# Designing a minibinder against plant Cu-Zn superoxide dismutase

This site on Cu-Zn superoxide dismutase from a flowering plant (Magnoliopsida) posed a problem of mixed chemistry. Its strands exposed leucine and tyrosine among polar and charged side chains, while the neighbouring loops were rich in aspartate, proline and glycine. A binder had to cover the scattered nonpolar patches and also supply partners for the polar groups it shielded from water. All structures and binding outcomes described here were predicted by computation, and none was measured in an experiment.

Target sequence: MASPTLKAVAIISGDPNVKGSLLFIQYPNGATHVKGKIAGLSPGLHGFHVHAFGDTTNGCMSTGPHYNPWKKDHGAPTDEERHAGDLGNIYAGHDGVAEVSLKNSQIPLSGPNSIVGRAVVVHADPDDLGRGGHELSKATGNAGGRVGCGVIGLQSSV

Starting minibinder, 63 residues: QSRYERHREAARLYAEEYLANPELFGLGDDSPQGAINRRILLRMLREMGRYDPEFAEYYRRAQ

In silico complex, binder last:
């Protein structure tokens, strides 16, 4: 008997023009797919991460560090050495809109390592994927400020 | 390192990893999400390739 499909959502806000919504779908095979759109971004790549706390009491600053239950260094989504919340970059075109489409097996929607109740954060600058040679590369990917974020919550059936 | 240079380095990593092993990012699979992921990568390479010859070449190789 296959596990049920699980769904979560996040509404993205932050800087005045940054708005978006994301759908998280965890399929029975354990992978979580993330899709949606975020508008109001400067053109180019933006670091995109799950952060530890769905706490927006101080905007995106209160969401804490990257979600890192396995206590690893920052890396690319394809690296063995990476934070669970390390989702790489999203790309905003000339219109300032990023279409988000990715999958990852370290961001489950149930169980002890669930990301439900945590936050997803989009950053001002590109994530250097741990390869930038900067003092922050192995901690945050040197991705800069947090221009948008949203609490990851269970999707309503209605 | 300037914001553009950081963007360019991250984009180069994506292009090189796709060309070496497209299945790792789900960029080479036949699923609807894989097709979207590939389209997003190709859009980035094409847009950067308009003013950066290295990315015009990545775009050519990725098609």
């Amino acid at each position: 008997m296959a596990s049920p499909t699980l769904k979560a959502v996040a509404i993205i806000s932050g800087d005045p023009n940054v708005k978006g919504s994301l759908l998280f779908i965890q399929y029975p095979n354990g992978a979580t797919h993330v899709k949606g759109k975020i508008a109001g971004l400067s053109p180019g790549l933006h670091g995109f991460h799950v952060h530890a706390f769905g706490d927006t009491t101080n905007g995106c600053m209160s969401t804490g560090p990257h979600y890192n239950p396995w206590k690893k260094d920052h890396g690319a989504p394809t690296d063995e050495e990476r934070h669970a919340g390390d989702l790489g970059n999203i790309y905003a075109g000339h219109d300032g809109v990023a279409e988000v489409s990715l999958k990852n097996s370290q961001i489950p929607l149930s169980g002890p390592n669930s990301i439900v109740g945590r936050a997803v954060v989009v950053h001002a600058d590109p994530d250097d994927l741990g390869r930038g040679g900067h003092e922050l590369s192995k901690a945050t990917g040197n991705a800069g400020g947090r221009v948008g974020c949203g609490v990851i919550g269970l999707q309503s059936s209605v | 390192q300037s914001r553009y240079e950081r963007h360019r380095e991250a984009a180069r990593l994506y292009a090189e990893e796709y060309l070496a092993n497209p299945e790792l990012f789900g960029l080479g699979d036949d699923s609807p999400q894989g097709a979207i992921n590939r389209r997003i990568l190709l859009r980035m390479l094409r847009e950067m390739g308009r003013y950066d010859p290295e990315f015009a070449e990545y775009y050519r190789r990725a098609q």

In the starting model, the binder's first helix lay against the target's L45 and its loop around D125. The binder's connecting loop reached the target strand carrying S101, and its second helix covered the target's Y91. Each round was compared with the parent sequence, meaning the best design up to that point, and substitutions were carried forward only when they improved on it.

## Round 1: E17A and R50K

E17A in the first helix, together with R50K in the second, reduced predicted binding, and neither was kept. The binder's E17 had hydrogen-bonded to target T78, whereas its R50 had no consistent partner. Alanine cannot make that bond, which may have mattered, but the variant could not be placed reliably on the target and the two effects could not be separated.

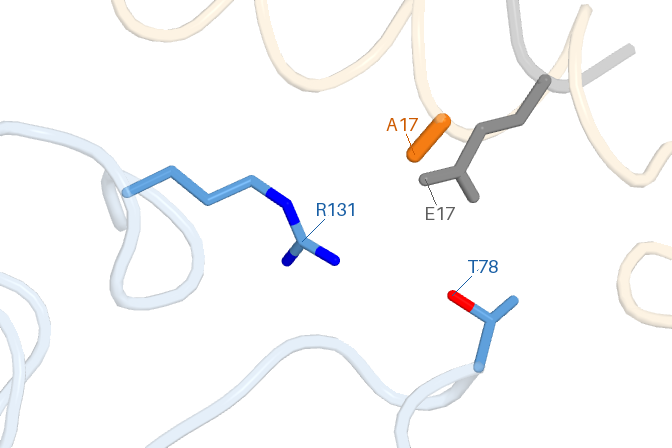
E17A near target T78 and R131, with the old side chain in gray, the new one in orange and target residues in blue. Throughout, dashed lines are the polar contacts of just the one model drawn; the discussion ignores those that don't recur across predictions.

## Round 2: Q33M

Q33M, in the binder's loop, left predicted binding essentially unchanged, so the parent sequence stayed. Glutamine had hydrogen-bonded to the target's H33, S101 and L102 backbone. Methionine retained only the packing against target H33, suggesting that those bonds added little net benefit.

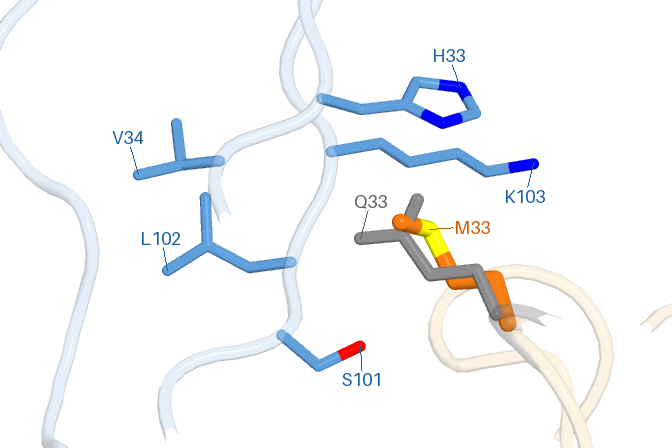
Q33M beside target H33, S101 and L102.

## Round 3: N37H

With N37H in the same loop, the design ranked about the same and was not adopted. Asparagine had rested against target S101 and hydrogen-bonded to it. Histidine packed there too and bonded to that residue's backbone, apparently an even exchange between polar side chains.

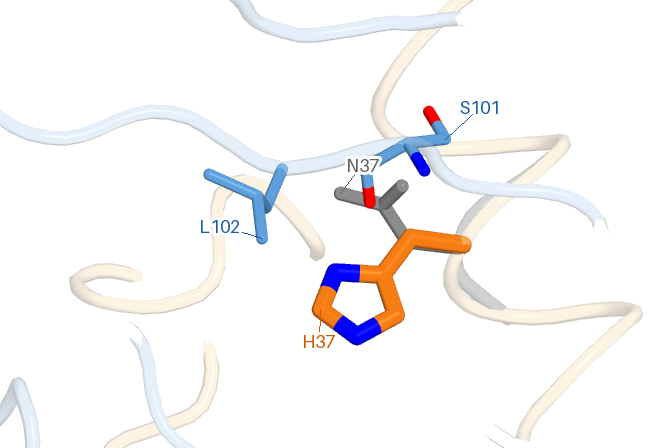
N37H next to target S101 and L102.

## Round 4: H7N

The first-helix substitution H7N greatly increased predicted affinity and entered the parent sequence. Histidine had pressed against target G44 and L45 while hydrogen-bonding to the L45 backbone. Asparagine preserved the bond without the packing. The smaller amide may have reached the backbone with less crowding, although the contacts alone did not explain so large a gain.

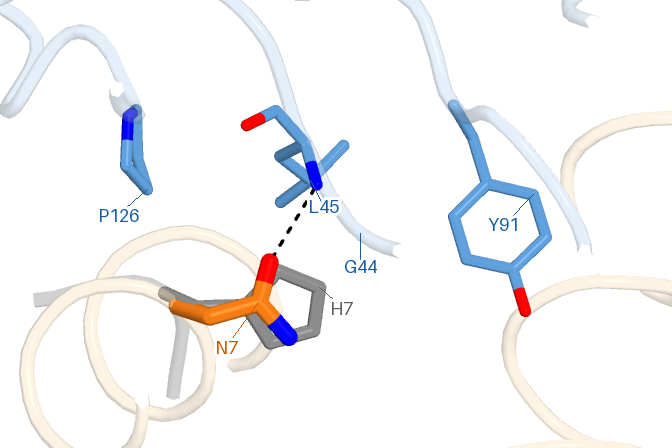
H7N among target G44, L45, Y91 and P126.

## Round 5: R6D

The modelled interaction became much weaker with R6D in the first helix, and the substitution was dropped. Arginine had lain along target D125 and formed a salt bridge with it, while aspartate only grazed target P126. Besides removing an ion pair, the change put a negative charge near an acidic loop, where it was probably repelled.

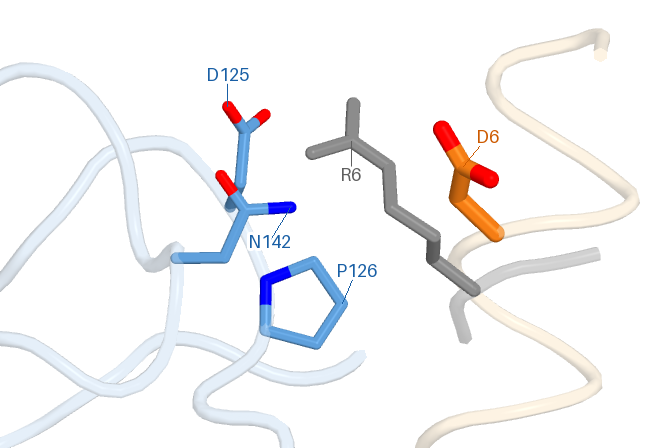
R6D facing target D125, P126 and N142.

## Round 6: R3W

R3W, near the start of the first helix, ranked far worse than the parent sequence. Arginine had formed a salt bridge with target D125 and hydrogen bonds to the target's S42 and the backbone of P43 and A124. Tryptophan instead lay against target P43, G44 and H94. Its ring surface apparently could not replace a charged group able to donate hydrogen bonds in several directions.

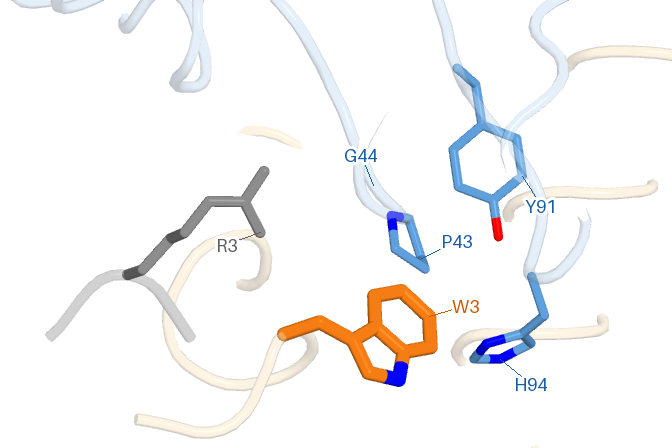
R3W near target P43, G44 and H94, with the old binder overlaid on the new pose.

## Round 7: Q33W and E47D

Combining Q33W in the loop with E47D in the second helix improved predicted binding, and both were carried forward. Tryptophan gave up glutamine's side-chain hydrogen bonds but spread across target H33, L102 and K103, while its backbone bonded to target S101. The shorter acid at binder position 47 kept both its hydrogen bond and its packing with target Y91. Broader coverage by tryptophan was a plausible cause, but neither substitution was tested alone.

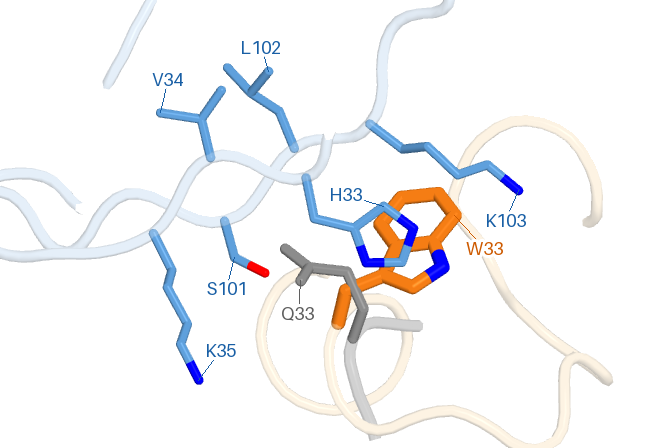
Q33W with target H33, S101, L102 and K103.

## Round 8: R3P and M44Q

R3P in the first helix and M44Q in the second made the design far less likely to bind, by the model, and were discarded. No dependable pose emerged. Proline removed the charged group that had paired with target D125, and glutamine put a polar amide where methionine had covered target L45 and Y91. Either change could have been responsible.

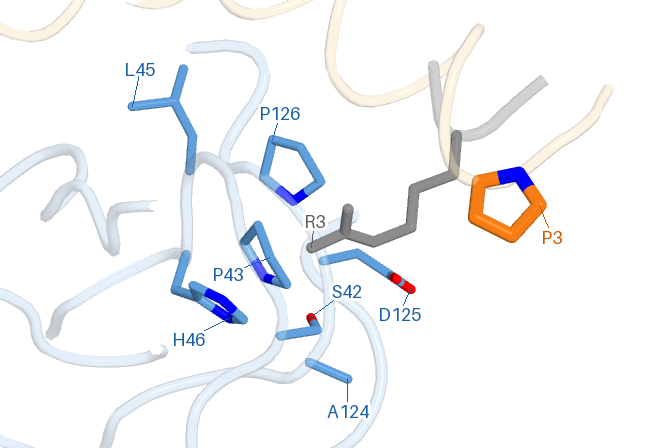
R3P alongside target S42, P43, A124 and D125.

## Round 9: E17Y

Predicted affinity fell sharply with E17Y in the first helix, so glutamate stayed. It had only brushed target T78, whereas tyrosine packed against target A76. Elsewhere, binder D29 lost its salt bridge to target K103, and binder W33 lost contacts with target S101 and L102. The bulky ring may have gained its local contact by unseating the binder's loop.

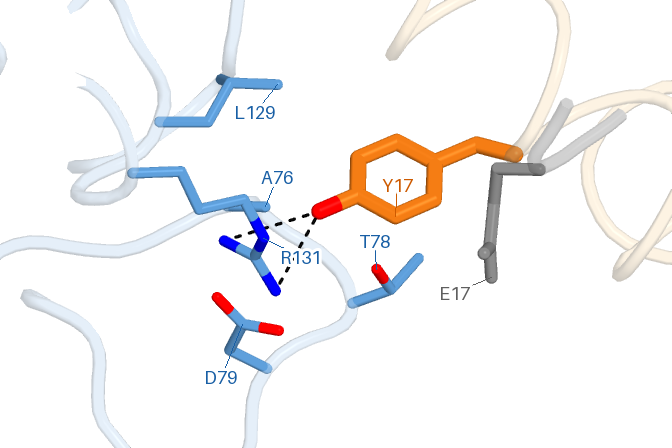
E17Y near target A76, T78 and R131.

## Round 10: A10M

A10M, in the first helix, strengthened the modelled interaction and joined the parent sequence. Alanine had scarcely reached the target, but methionine extended onto target P126, D128 and L129, probably filling unused space with a flexible, nonpolar chain.

The pose also shifted. Binder Y14 now packed against target L45 and L129 and hydrogen-bonded to target N89, while binder L13 left target L129 and R131. Some of the gain may have come from this rearrangement.

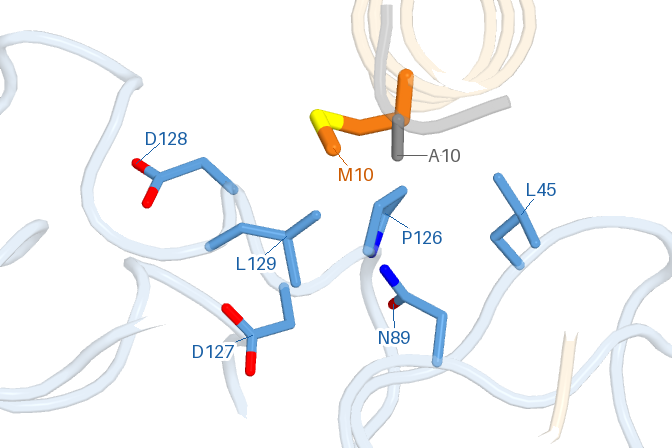
A10M beside target L45, P126, D128 and L129.

## Round 11: M10W and M44V

The pair M10W and M44V, one in each helix, ranked far worse and was set aside. Tryptophan still touched target P126 and D128 but exchanged target L129 for R131 and G132. Valine kept contact with target Y91 and no longer reached target L45. An oversized ring, a side chain that was too short, or both could have spoiled the fit.

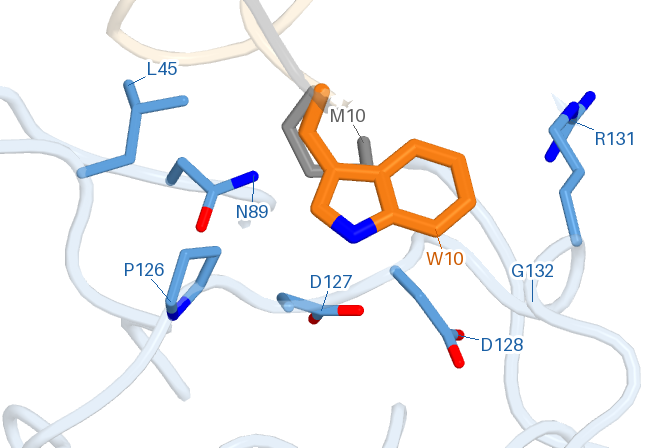
M10W with target P126, D128, R131 and G132.

## Round 12: R43K

Predicted binding was reduced by R43K in the second helix, and arginine was retained. Both side chains packed against target Y91, so the local contacts offered no clear explanation. Arginine's flat guanidinium group may have suited the aromatic ring better. Farther away, the salt bridge between binder D29 and target K35 disappeared.

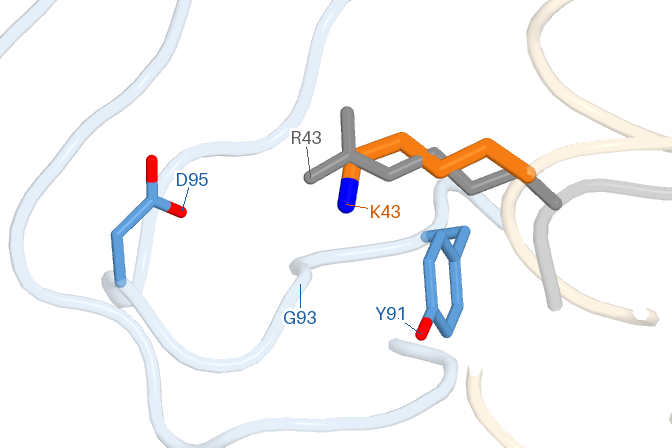
R43K next to target Y91, G93 and D95.

## Round 13: Y14L

Y14L in the first helix caused a large decrease in predicted affinity and was not kept. Tyrosine had touched target L45 and L129 while hydrogen-bonding to target N89. Leucine made no lasting contact, and the binder moved. Nonpolar character alone seemed insufficient without tyrosine's reach and hydroxyl group.

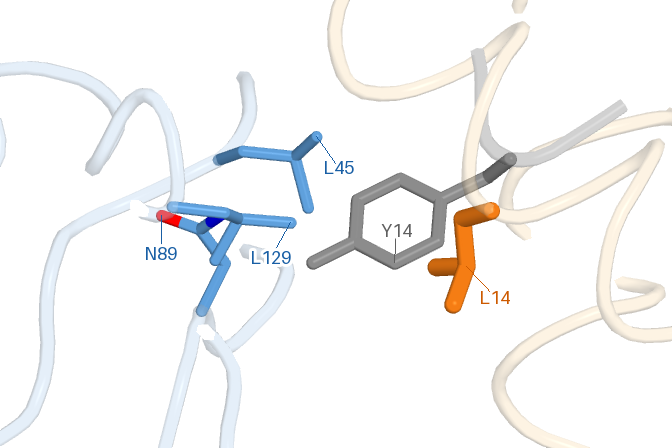
Y14L among target L45, N89 and L129.

## Round 14: R6L

With R6L in the first helix, the modelled interaction was much weaker, and the parent sequence stood. By this stage arginine packed against target N142 and hydrogen-bonded to the backbone of target P126 and N142. Leucine merely rested on that proline. Since a neutral replacement had now fared poorly as well as an acidic one, the position probably needed arginine's long hydrogen-bond donor.

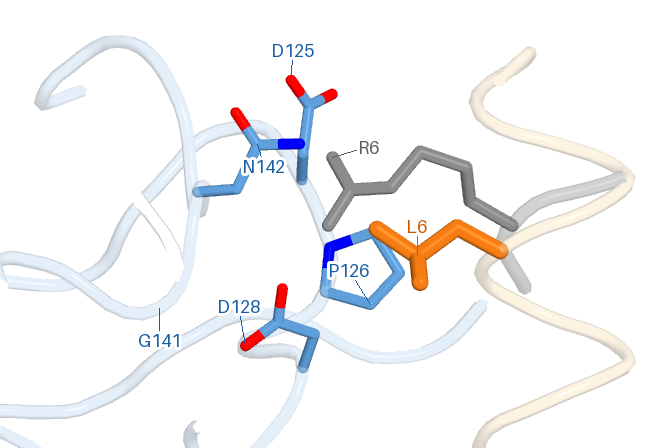
R6L facing target D125, P126 and N142.

## Round 15: D47L

The second-helix substitution D47L greatly reduced predicted binding and was rejected. Aspartate had hydrogen-bonded to target Y91 and packed against both that tyrosine and target H94. Leucine hardly reached the tyrosine, and the pose changed. Glutamate had made a bond to the same residue earlier, suggesting that a hydrogen-bond acceptor here helped to position the helix.

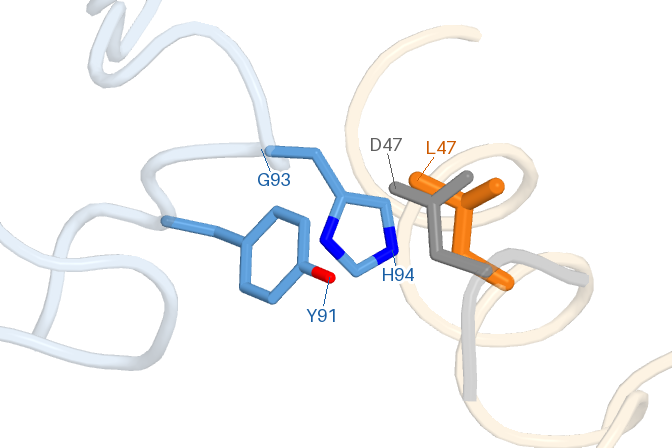
D47L near target Y91, G93 and H94.

## Round 16: Y14A

Y14A in the first helix ranked far worse, leaving tyrosine in place. Alanine kept none of its contacts with target L45, N89 and L129. As with leucine, the pose shifted and binder W33 left target T78 and L129. Together, the two variants suggested that tyrosine helped set the orientation of the whole binder, though they did not separate the roles of its ring and hydroxyl.

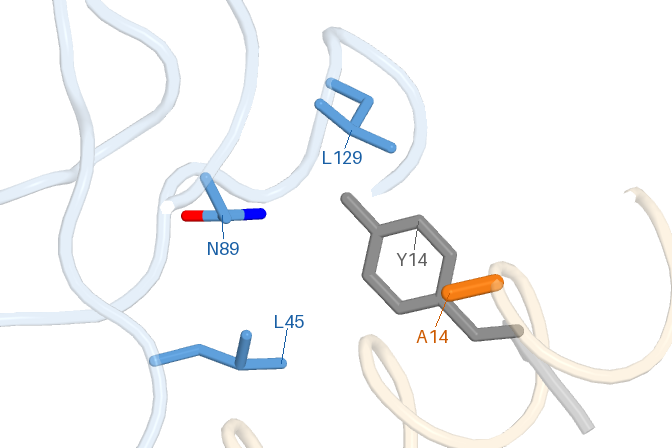
Y14A with target L45, N89 and L129.

## Round 17: D29T

D29T in the loop made the design less likely to bind, by the model, and was not carried forward. Aspartate had formed a salt bridge with target K35 and a hydrogen bond with target S101. Threonine instead packed against target L102 and K103 and bonded to the latter's backbone. These new contacts apparently did not make up for the lost ones.

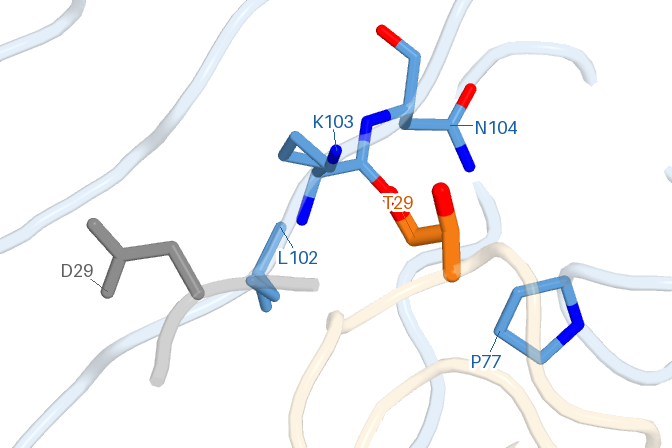
D29T beside target L102 and K103, with the old binder overlaid on the new pose.

## Round 18: M10L and R50E

Predicted affinity held roughly steady with M10L in the first helix and R50E in the second, so neither was adopted. Leucine reproduced methionine's packing on target P126, D128 and L129 and added target L45. Glutamate hydrogen-bonded to target H94, which arginine had only skimmed. Binder position 10 seemed to accept another medium-sized nonpolar residue, although opposing effects could have cancelled.

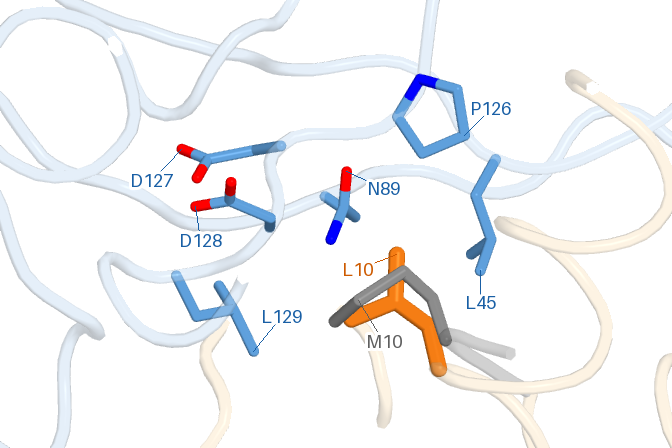
M10L among target L45, P126, D128 and L129.

## Round 19: D30H and R39L

D30H in the loop and R39L in the second helix ranked about level with the parent sequence, which was retained. Aspartate had formed a salt bridge with target K103 and arginine another with target E99, and neither replacement found a stable partner. Those ion pairs may have been worth little in competition with water, or new packing of binder W33 on target A76 and R131 may have compensated.

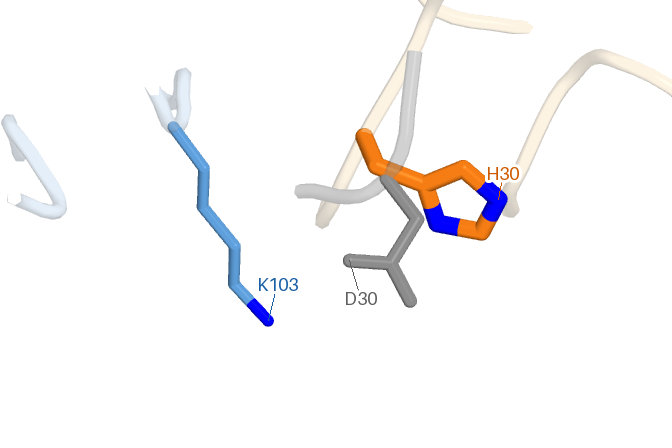
D30H next to target K103.

## The final design

The best design was the one from round 10. It carried H7N, A10M, Q33W and E47D, ranked far better than the starting sequence and had a confidently predicted interface.

Final sequence: QSRYERNREMARLYAEEYLANPELFGLGDDSPWGAINRRILLRMLRDMGRYDPEFAEYYRRAQ

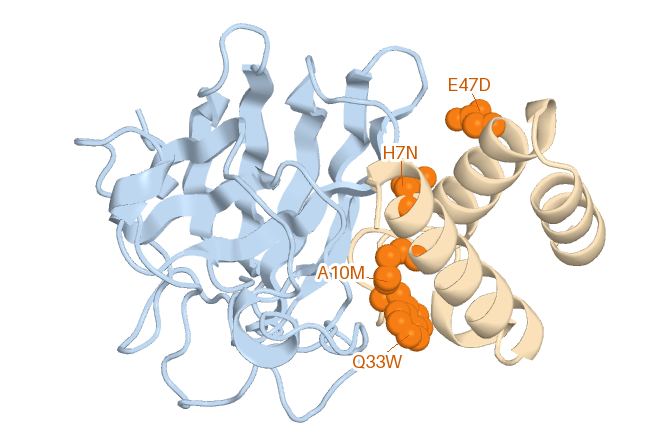
The whole final complex, with the target in pale blue, the binder in pale orange and side chains that differ from the start as orange spheres.

## What the predictions favoured

Along the binder's first helix, the predictions favoured hydrogen-bond donors facing the target's acidic loop and exposed backbone. Arginine at position 3 paired with target D125, arginine at 6 reached the backbone of target P126 and N142, and a compact asparagine at 7 met the backbone of target L45. Position 10 was best served by a medium-sized nonpolar side chain, methionine or possibly leucine, against target P126, D128 and L129. Position 14 called for tyrosine, spanning target L45, N89 and L129.

In the second helix, the preferred residues gathered around target Y91: arginine at 43, an acidic hydrogen-bond acceptor at 47 and methionine at 44, though the last was only ever replaced alongside another residue. In the binder's loop, the predictions favoured aspartate at 29, opposite target K35. Tryptophan at 33 was accommodated, but its partners varied with the pose and its own contribution remained uncertain. The salt bridges from binder positions 30 and 39 appeared dispensable.

By the model, the changes to avoid were swapping the polar anchors at binder positions 3, 6 and 47 for hydrophobic residues, placing an acid at 6, shrinking the tyrosine at 14 and introducing a bulky ring at 17. Added nonpolar bulk seemed most useful where it filled spare room and left those anchors in place.